The target is large ribosomal subunit protein uL24.

Target sequence: MKSLKIKKGDRVKVIAGNDKGAIGEVLSVDPARERVVVEGVNIRKHHRRDMPTPQGGTTKGGIISSEAPIHVSNVQLVTKIDGKDVVTRVGYRRVDVTKRRPDGSEYAAQRSVRYLKKEEAK

Starting minibinder sequence: MVEELDRLFRELARELDGMPDSPEYAGLKRMVRNMKRLVRDLHENGEEPDANQLRLLDRLMKKFMDGVSAREFPAQMRAARRILAAVRAGQ

Backbone model:
């Protein structure tokens, strides 16, 4: 299974297709198909079933307009720099952390921390 | 022109409150919110939309208008038409 650099909550810019230039927040990712769902992007009509809610009612189905998945090759990560959305790439760094064993003792370890490269510039 | 678009998108956003909160329109409302944010960011930065941004706004406004009934939502449609006219005047 492929790991995706793009995560839920990232902002992305669409770089191809009818929505080229649109920017939105990633609502979900599908690593196996290399697809993402982006808020307010790739709006399509589709059929949904009526669904029960946790409160005991139903969510009405029918023909609805909502975001369809798009392939990750058609988007670029962006971050806000000086009030503007600027394209960025993802980086990873190892950071030192302290972990605990079941007996309560501590030991030094490392973990990977994802960061956006344009946020590190300047 | 960006000041006019910012005002028009604020008007459309107010009119969207008159549409039902339902899955039918939720995606179209989110699309408009994205356009509104784009225009507000340009306005706050003292910038005008470039040609690519105007084409995007044109395409997305047409998609909104295709998805919304003018008979059921005349105020929202009037607001959307004003935006589309302003976008096309800038092209």
């Amino acid at each position: 299974m492929k790991s995706l650099k793009i995560k839920k909550g990232d902002r992305v810019k669409v770089i191809a297709g009818n929505d080229k230039g649109a920017i939105g927040e990633v609502l979900s990712v599908d690593p196996a198909r290399e697809r993402v769902v982006v808020e307010g992007v790739n709006i399509r009509k589709h059929h949904r079933r009526d669904m029960p809610t946790p409160q005991g009612g139903t969510t009405k189905g029918g023909i609805i307009s909502s975001e369809a998945p798009i392939h990750v090759s058609n988007v670029q990560l962006v971050t806000k720099i000086d009030g503007k959305d600027v394209v960025t790439r993802v980086g990873y760094r190892r950071v030192d952390v302290t972990k605990r064993r079941p007996d309560g003792s501590e030991y030094a370890a490392q973990r990977s921390v994802r960061y956006l490269k344009k946020e590190e510039a300047k | 022109m960006v000041e006019e678009l910012d005002r028009l998108f604020r008007e459309l956003a107010r009119e969207l409150d008159g549409m039902p909160d339902s899955p039918e329109y939720a995606g179209l409302k989110r699309m408009v919110r994205n356009m509104k944010r784009l225009v507000r960011d340009l306005h706050e930065n003292g910038e005008e939309p470039d040609a690519n941004q105007l084409r995007l706004l044109d395409r997305l406004m047409k998609k909104f208008m295709d998805g919304v009934s003018a008979r059921e939502f005349p105020a929202q449609m009037r607001a959307a038409r004003r935006i589309l006219a302003a976008v096309r005047a800038g092209q």

All structures and effects on binding described here were computed, and none was measured.

The first variant made the replacements P23->I/E24->D in a loop of the starting binder, which served as the template, the best design so far. P23 had rested against target I64, while E24 only grazed target I63, I64 and S65. Following these replacements, the target was predicted to be bound far worse, and no reliable docked arrangement emerged. Proline restricts the backbone, so its loss may have loosened the loop, though the shorter acid at 24 could also have contributed.

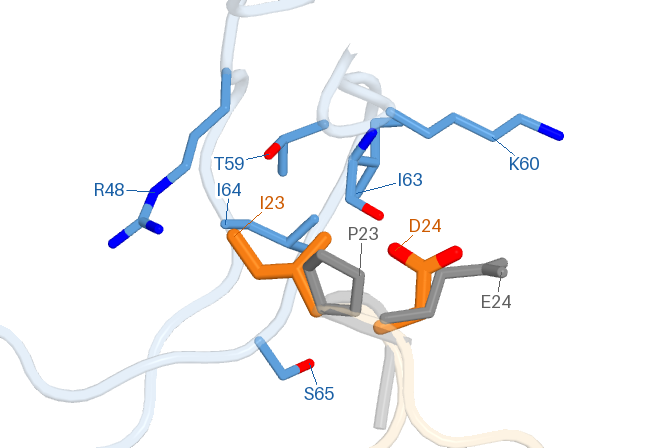
P23->I/E24->D overlaid on the template pose near target I63, I64 and S65, with old side chains gray, new ones orange and target residues blue. Each close-up shows one of several predicted models, with close polar atoms joined by dashes; a bond that most other predictions lack is treated as absent in the text.

P23->V/R37->K/R59->L changed the same proline and two arginines. R37, in helix 2, had lain near the like charge of target R11, and R59, in helix 3, had hydrogen-bonded to the backbone of target N18. When these were introduced into the template, predicted binding was greatly weakened, and the binder could not be placed with confidence. Leucine cannot supply the hydrogen bond of R59, and the proline was again missing, but neither loss was tested alone.

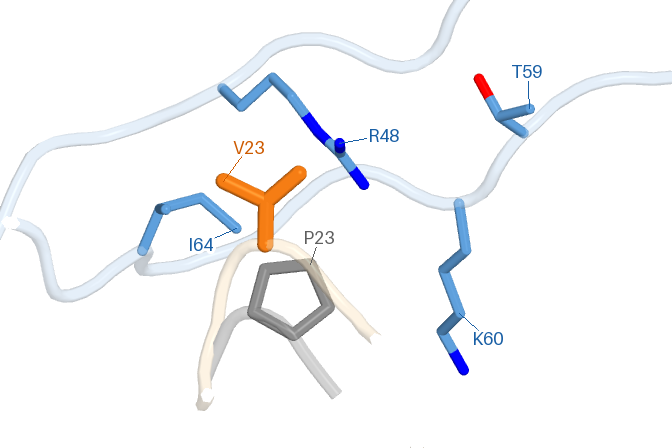
P23->V beside target R48, T59, K60 and I64.

E24->K/E47->D/L56->I altered the lightly engaged E24, the loop residue E47, which paired with target K84, and L56 of helix 3, which lay against target D19, G21 and A22. The predicted effect on binding was negative. K24 made a backbone-to-backbone hydrogen bond with target S65, and D47 kept the salt bridge. I56 still met target D19 and A22 but not G21, suggesting that branching near the backbone fitted this patch less well.

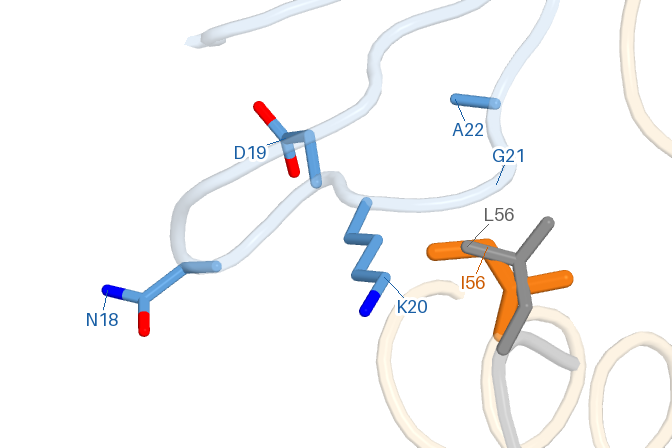
L56->I beside the target stretch from N18 to A22.

G27->N/R37->Q/R59->W removed the charge near target R11, the arginine bonded to target N18, and a helix 2 glycine whose backbone hydrogen-bonded to that of target S65. With these in place, the binder was expected to bind much worse, and the model gave no trustworthy complex. Glycine lets two backbones approach closely, so asparagine may have crowded the site. The bulky tryptophan was another possible cause.

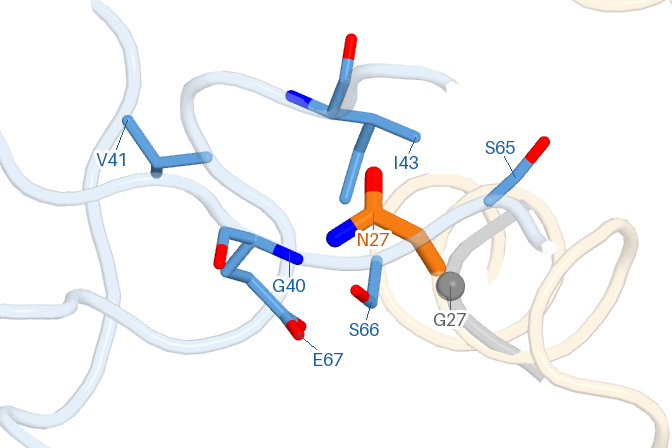
G27->N overlaid on the template pose near target I43, S65, S66 and E67.

G27->N/R37->K again replaced the glycine beside target S65 and the arginine near target R11, this time leaving R59 alone. When the pair was modeled, the complex was strongly destabilized, with no dependable pose. A large drop therefore did not require the tryptophan. Because lysine preserves the charge at 37, crowding at 27 seemed the likelier cause, although both variants with K37 had fared badly.

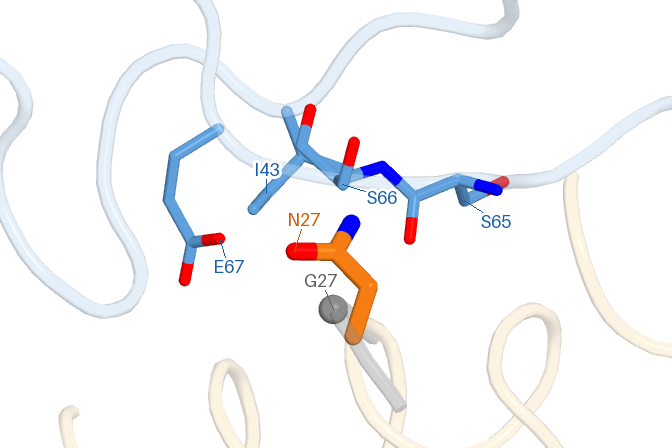
G27->N overlaid on the template pose, facing target I43 and S65 to E67.

L38->Y/L42->I/K63->I replaced two helix 2 leucines that made no consistent target contact and a helix 3 lysine that formed a salt bridge with target D19. With these, the binder was predicted to rank above the template, and it became the new one. Y38 hydrogen-bonded to the backbone of target G21 and lay against target I23, I63 met target I43, and I42 stayed out of contact. Elsewhere, binder M31 reached target G40 and binder D66 paired with target K45. The added nonpolar contact probably helped outweigh the lost salt bridge, though no single replacement could be credited.

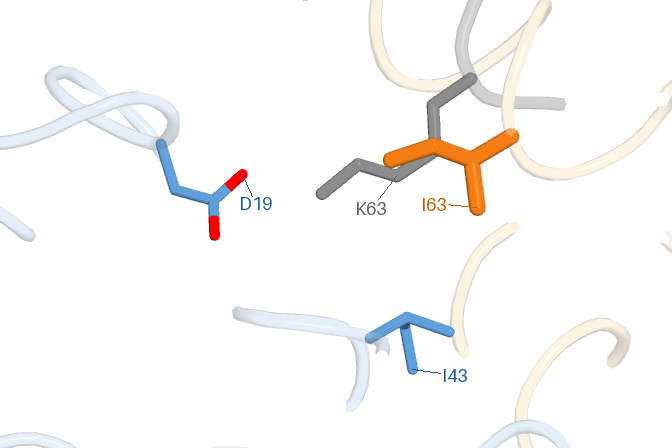
K63->I with target D19 and I43.

Y38->K/E47->L exchanged the tyrosine lying over target G21 and I23 and the glutamate paired with target K84. Following these replacements, the target was predicted to be bound far worse. K38 only brushed G21 and I23, L47 found no lasting partner, and binder N34 lost its hydrogen bond to the backbone of target I23. A flexible, charged chain was probably a poor substitute for a ring, and leucine could not complement the target lysine.

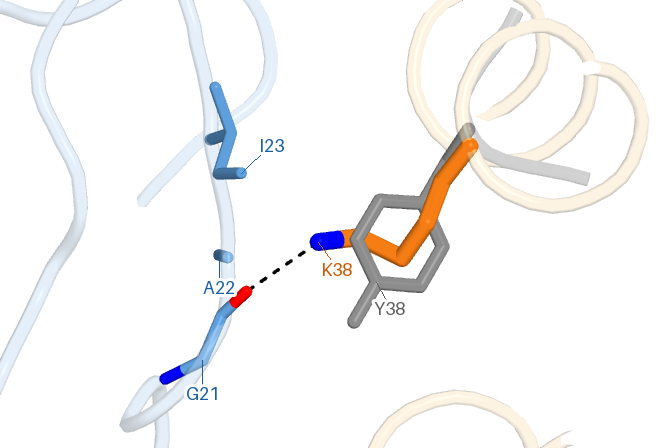
Y38->K beside target G21, A22 and I23.

E24->Q/Y38->H neutralized the glutamate at the edge of target I63 to S65 and put a smaller ring in place of the tyrosine at target G21 and I23. When these were introduced, predicted binding improved, and the variant became the template. Q24 remained peripheral and H38 had no consistent contact, so the replaced residues did not readily explain the gain. It may have come from a shift of helix 3, where binder N52 and R55 now hydrogen-bonded to the backbones of target K20 and N18, respectively.

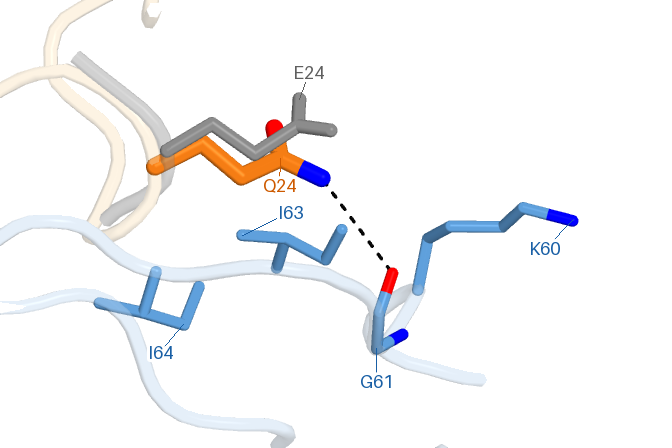
E24->Q near target K60, G61, I63 and I64.

Q24->L/R37->A/L56->Y changed the peripheral glutamine, the arginine near target R11 and the leucine against target D19, G21 and A22. The predicted effect on binding was strongly negative. L24 leaned on target G62 and I64, A37 made no contact, and Y56 kept D19 and A22 while hydrogen-bonding to the backbone of target G40. However, binder P23 lost target I64, M31 lost target G40, and N52 lost target K20. The larger side chains may have made their contacts by displacing existing ones, and removing the like charge did not compensate.

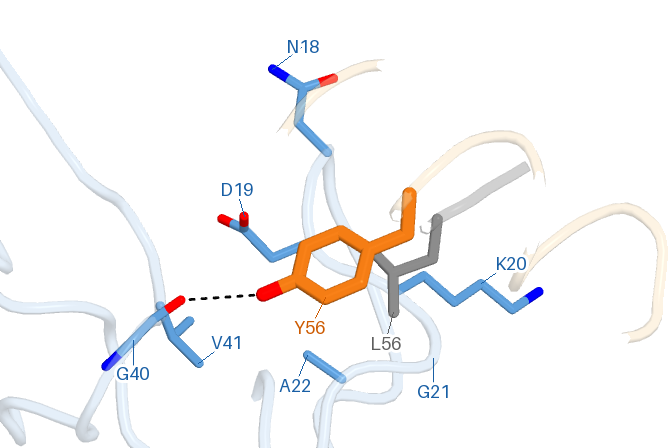
L56->Y with target N18 to A22, G40 and V41.

D41->M/L56->A shortened that leucine and replaced a helix 2 aspartate that paired with target K80 while lying near the like charge of target D85. With these in place, the binder was expected to bind much worse, and no credible docking was found. Losing a salt bridge and nonpolar contact on separate helices may have left too little to hold the binder in position.

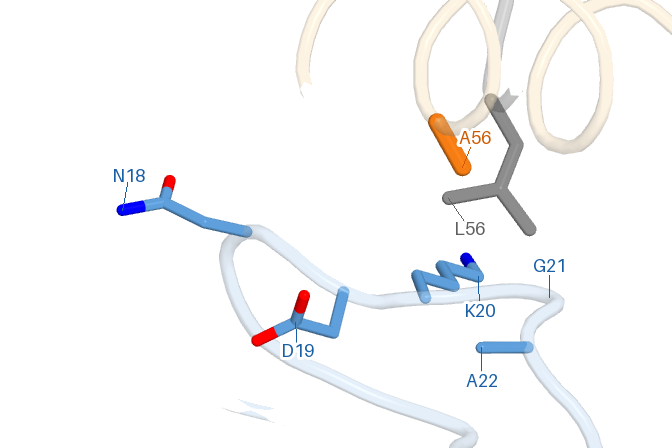
L56->A beside target D19, G21 and A22.

R55->N/L56->A/R59->K concentrated on helix 3. Besides the contacts of L56, the template had R55 hydrogen-bonded to the backbones of target N18 and K20, and R59 lying along target N18, bonded to its backbone and paired with target D19. When these replacements were modeled, the complex was greatly destabilized. N55 disengaged, A56 merely skimmed N18 and K20, and K59 still touched and hydrogen-bonded to N18 but lacked the salt bridge. Binder N52 also released target K20. The shorter side chains apparently could not hold this target loop as the originals had.

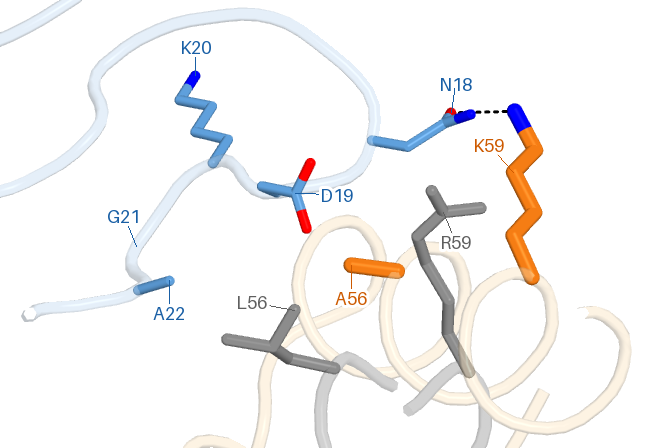
L56->A/R59->K along target N18 to A22.

R30->N/N34->R moved an arginine one turn along helix 2. R30 had lain against target E39 and paired with target E67, while N34 had hydrogen-bonded to the backbones of target I23 and E39. With these replacements, the binder was predicted to rank far below the template, and it docked differently. N30 lost contact, whereas R34 touched target L27 and E39 and formed salt bridges with E39 and E67. Charge pairing evidently did not make up for the original fit, perhaps because the compact asparagine had set the position of the helix against the target backbone.

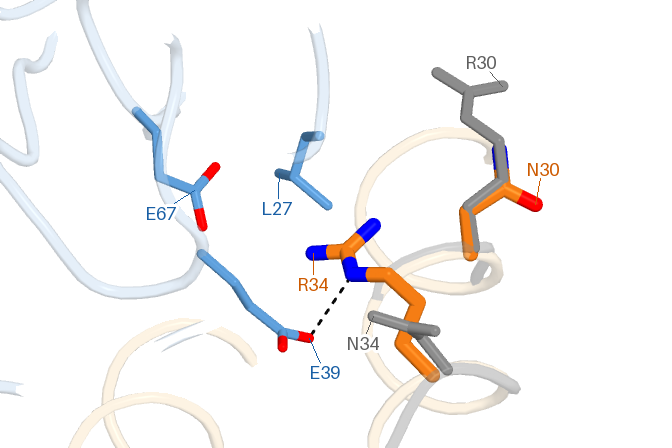
R30->N/N34->R near target L27, E39 and E67, with the template laid onto the variant's pose.

L28->V/R55->D shortened the helix 2 leucine resting on target S65 and reversed the charge of the arginine bonded to target N18 and K20. Following these replacements, the target was predicted to be bound worse. V28 only grazed target I43 and S65, and D55 made no lasting contact. Binder N34 lost its bond to target I23, N52 lost target K20, and R37 drew away from target R11. Valine probably lacked reach, and aspartate cannot donate hydrogen bonds to backbone carbonyls as arginine can.

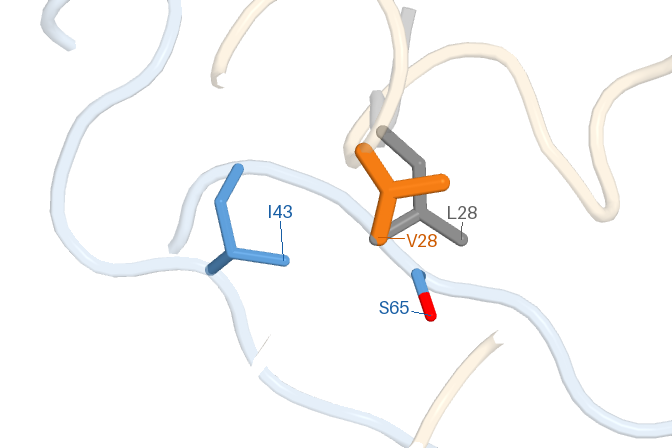
L28->V beside target I43 and S65.

H38->Y/L60->N replaced the uncontacted histidine and a helix 3 leucine that lightly touched target D19. When these were introduced, predicted binding improved, and this variant was carried forward as the template. Y38 again hydrogen-bonded to the backbone of target G21 and lay against G21 and I23, while N60 had no consistent contact. Binder N34 settled against target G40, although R59 lost its backbone bond to target N18. Tyrosine plausibly helped by combining a broad ring with a hydroxyl donor. Yet an earlier gain had accompanied its removal, so its value may have depended on the residues at 24 and 60.

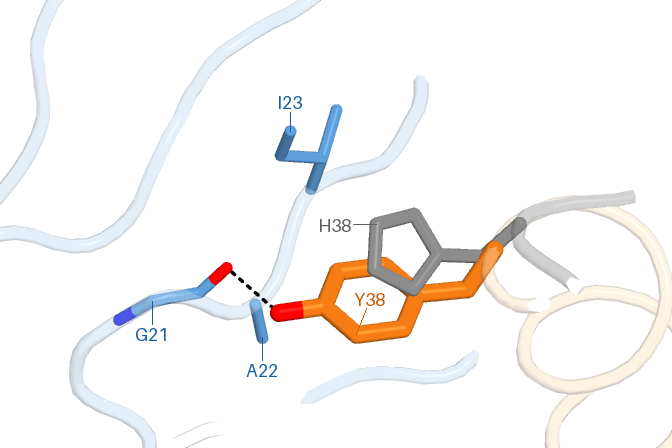
H38->Y beside target G21, A22 and I23.

R30->G/N45->T removed the side chain engaging target E39 and E67 and changed the helix 2 asparagine bonded to the backbone of target G83. The predicted effect on binding was negative. G30 scarcely reached E39, and T45 rested against target K84 without the hydrogen bond. Binder Y38 traded packing against target G21 for A22, D41 gained a salt bridge with target R11, and R59 lifted off target N18. The lost pairing with E67 probably contributed, as may glycine's tendency to loosen a helix.

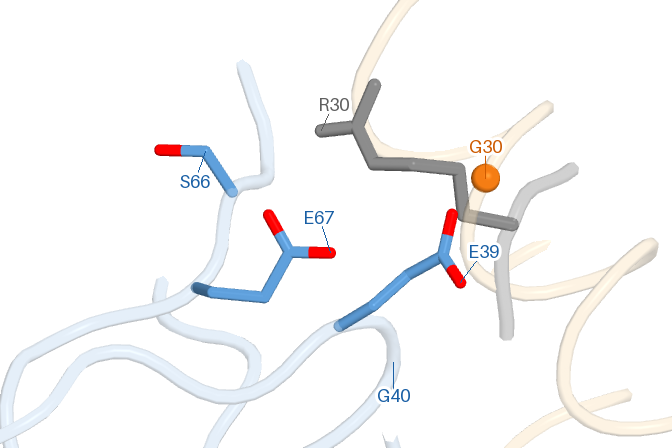
R30->G near target E39, G40, S66 and E67.

L56->F/R59->F put aromatic rings where leucine had met target D19 and A22 and arginine had touched target N18 and paired with D19. With these in place, the binder was expected to bind much worse. Both rings kept the packing contacts, and binder N60 gained a hydrogen bond to D19, but the salt bridge was gone. Binder N52 and R55 lost their bonds to target K20 and N18, respectively, and R37 moved away from target R11. The rings seemed too bulky or too nonpolar for this polar loop.

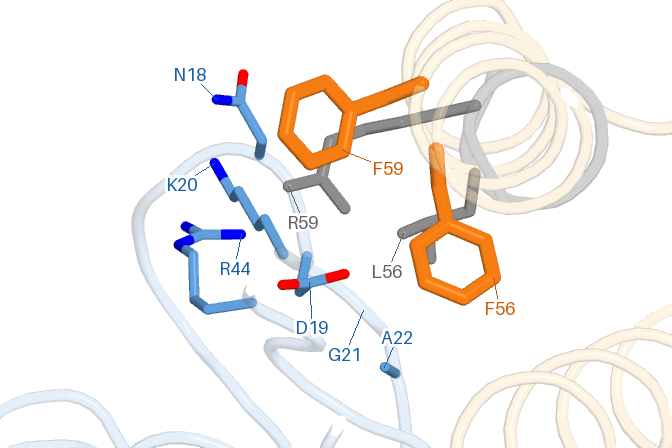
L56->F/R59->F with target N18 to A22 and R44.

M31->L/L56->T changed the helix 2 methionine spanning target G40 and I43 and the leucine against target D19 and A22. When the pair was modeled, the complex was strongly destabilized. L31 kept only I43, and T56 exchanged its packing for a hydrogen bond to the backbone of target N18, which binder R59 also bonded again. Binder Y38 slid from target G21 and I23 toward K20 and A22, and D41 lost target K80. The reduced reach at 31 and 56 may have shifted the whole interface.

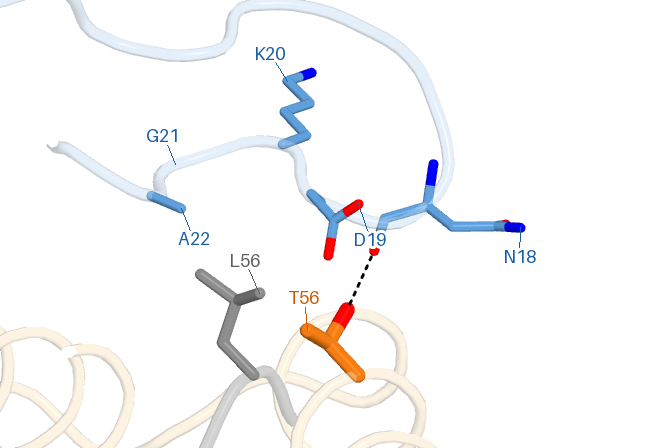
L56->T beside target N18, D19 and A22.

The best design was the template reached with H38->Y/L60->N, which differed from the start by E24->Q/L38->Y/L42->I/L60->N/K63->I. It was predicted to bind far better than the starting binder, with a confidently modeled interface.

Final sequence: MVEELDRLFRELARELDGMPDSPQYAGLKRMVRNMKRYVRDIHENGEEPDANQLRLLDRNMKIFMDGVSAREFPAQMRAARRILAAVRAGQ

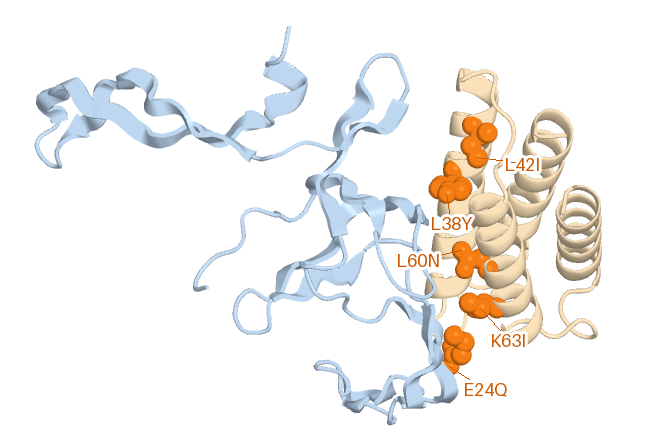
The final complex, with the target pale blue, the binder pale orange and side chains that differ from the start as orange spheres.

The predictions favored a binder that combined closely fitted nonpolar side chains with hydrogen bonds to the target's backbone, though every position was judged alongside other replacements. On helix 2, that meant leucine at 28 against target S65, methionine at 31 across target G40 and I43, and asparagine at 34 bonded to target I23 and E39. Tyrosine at 38 covered target G21 and I23, with histidine also workable. On helix 3, the preferred arrangement had isoleucine at 63 against target I43 and leucine at 56 against target D19 and A22, with N52, R55 and R59 holding the target loop from N18 to K20. Around these, binder R30, D41, E47 and D66 complemented target E67, K80, K84 and K45, respectively, and binder N45 bonded to the backbone of target G83.

The predictions argued against disturbing binder P23 or G27, putting lysine at 38, or giving up the arginines at 30, 55 and 59. Every variant that replaced L56 did worse, whether the new side chain was smaller, polar, aromatic or differently branched. No variant that removed the like charge at binder R37 came out ahead, and new hydrogen bonds or salt bridges were not favored when they came at the expense of the existing fit.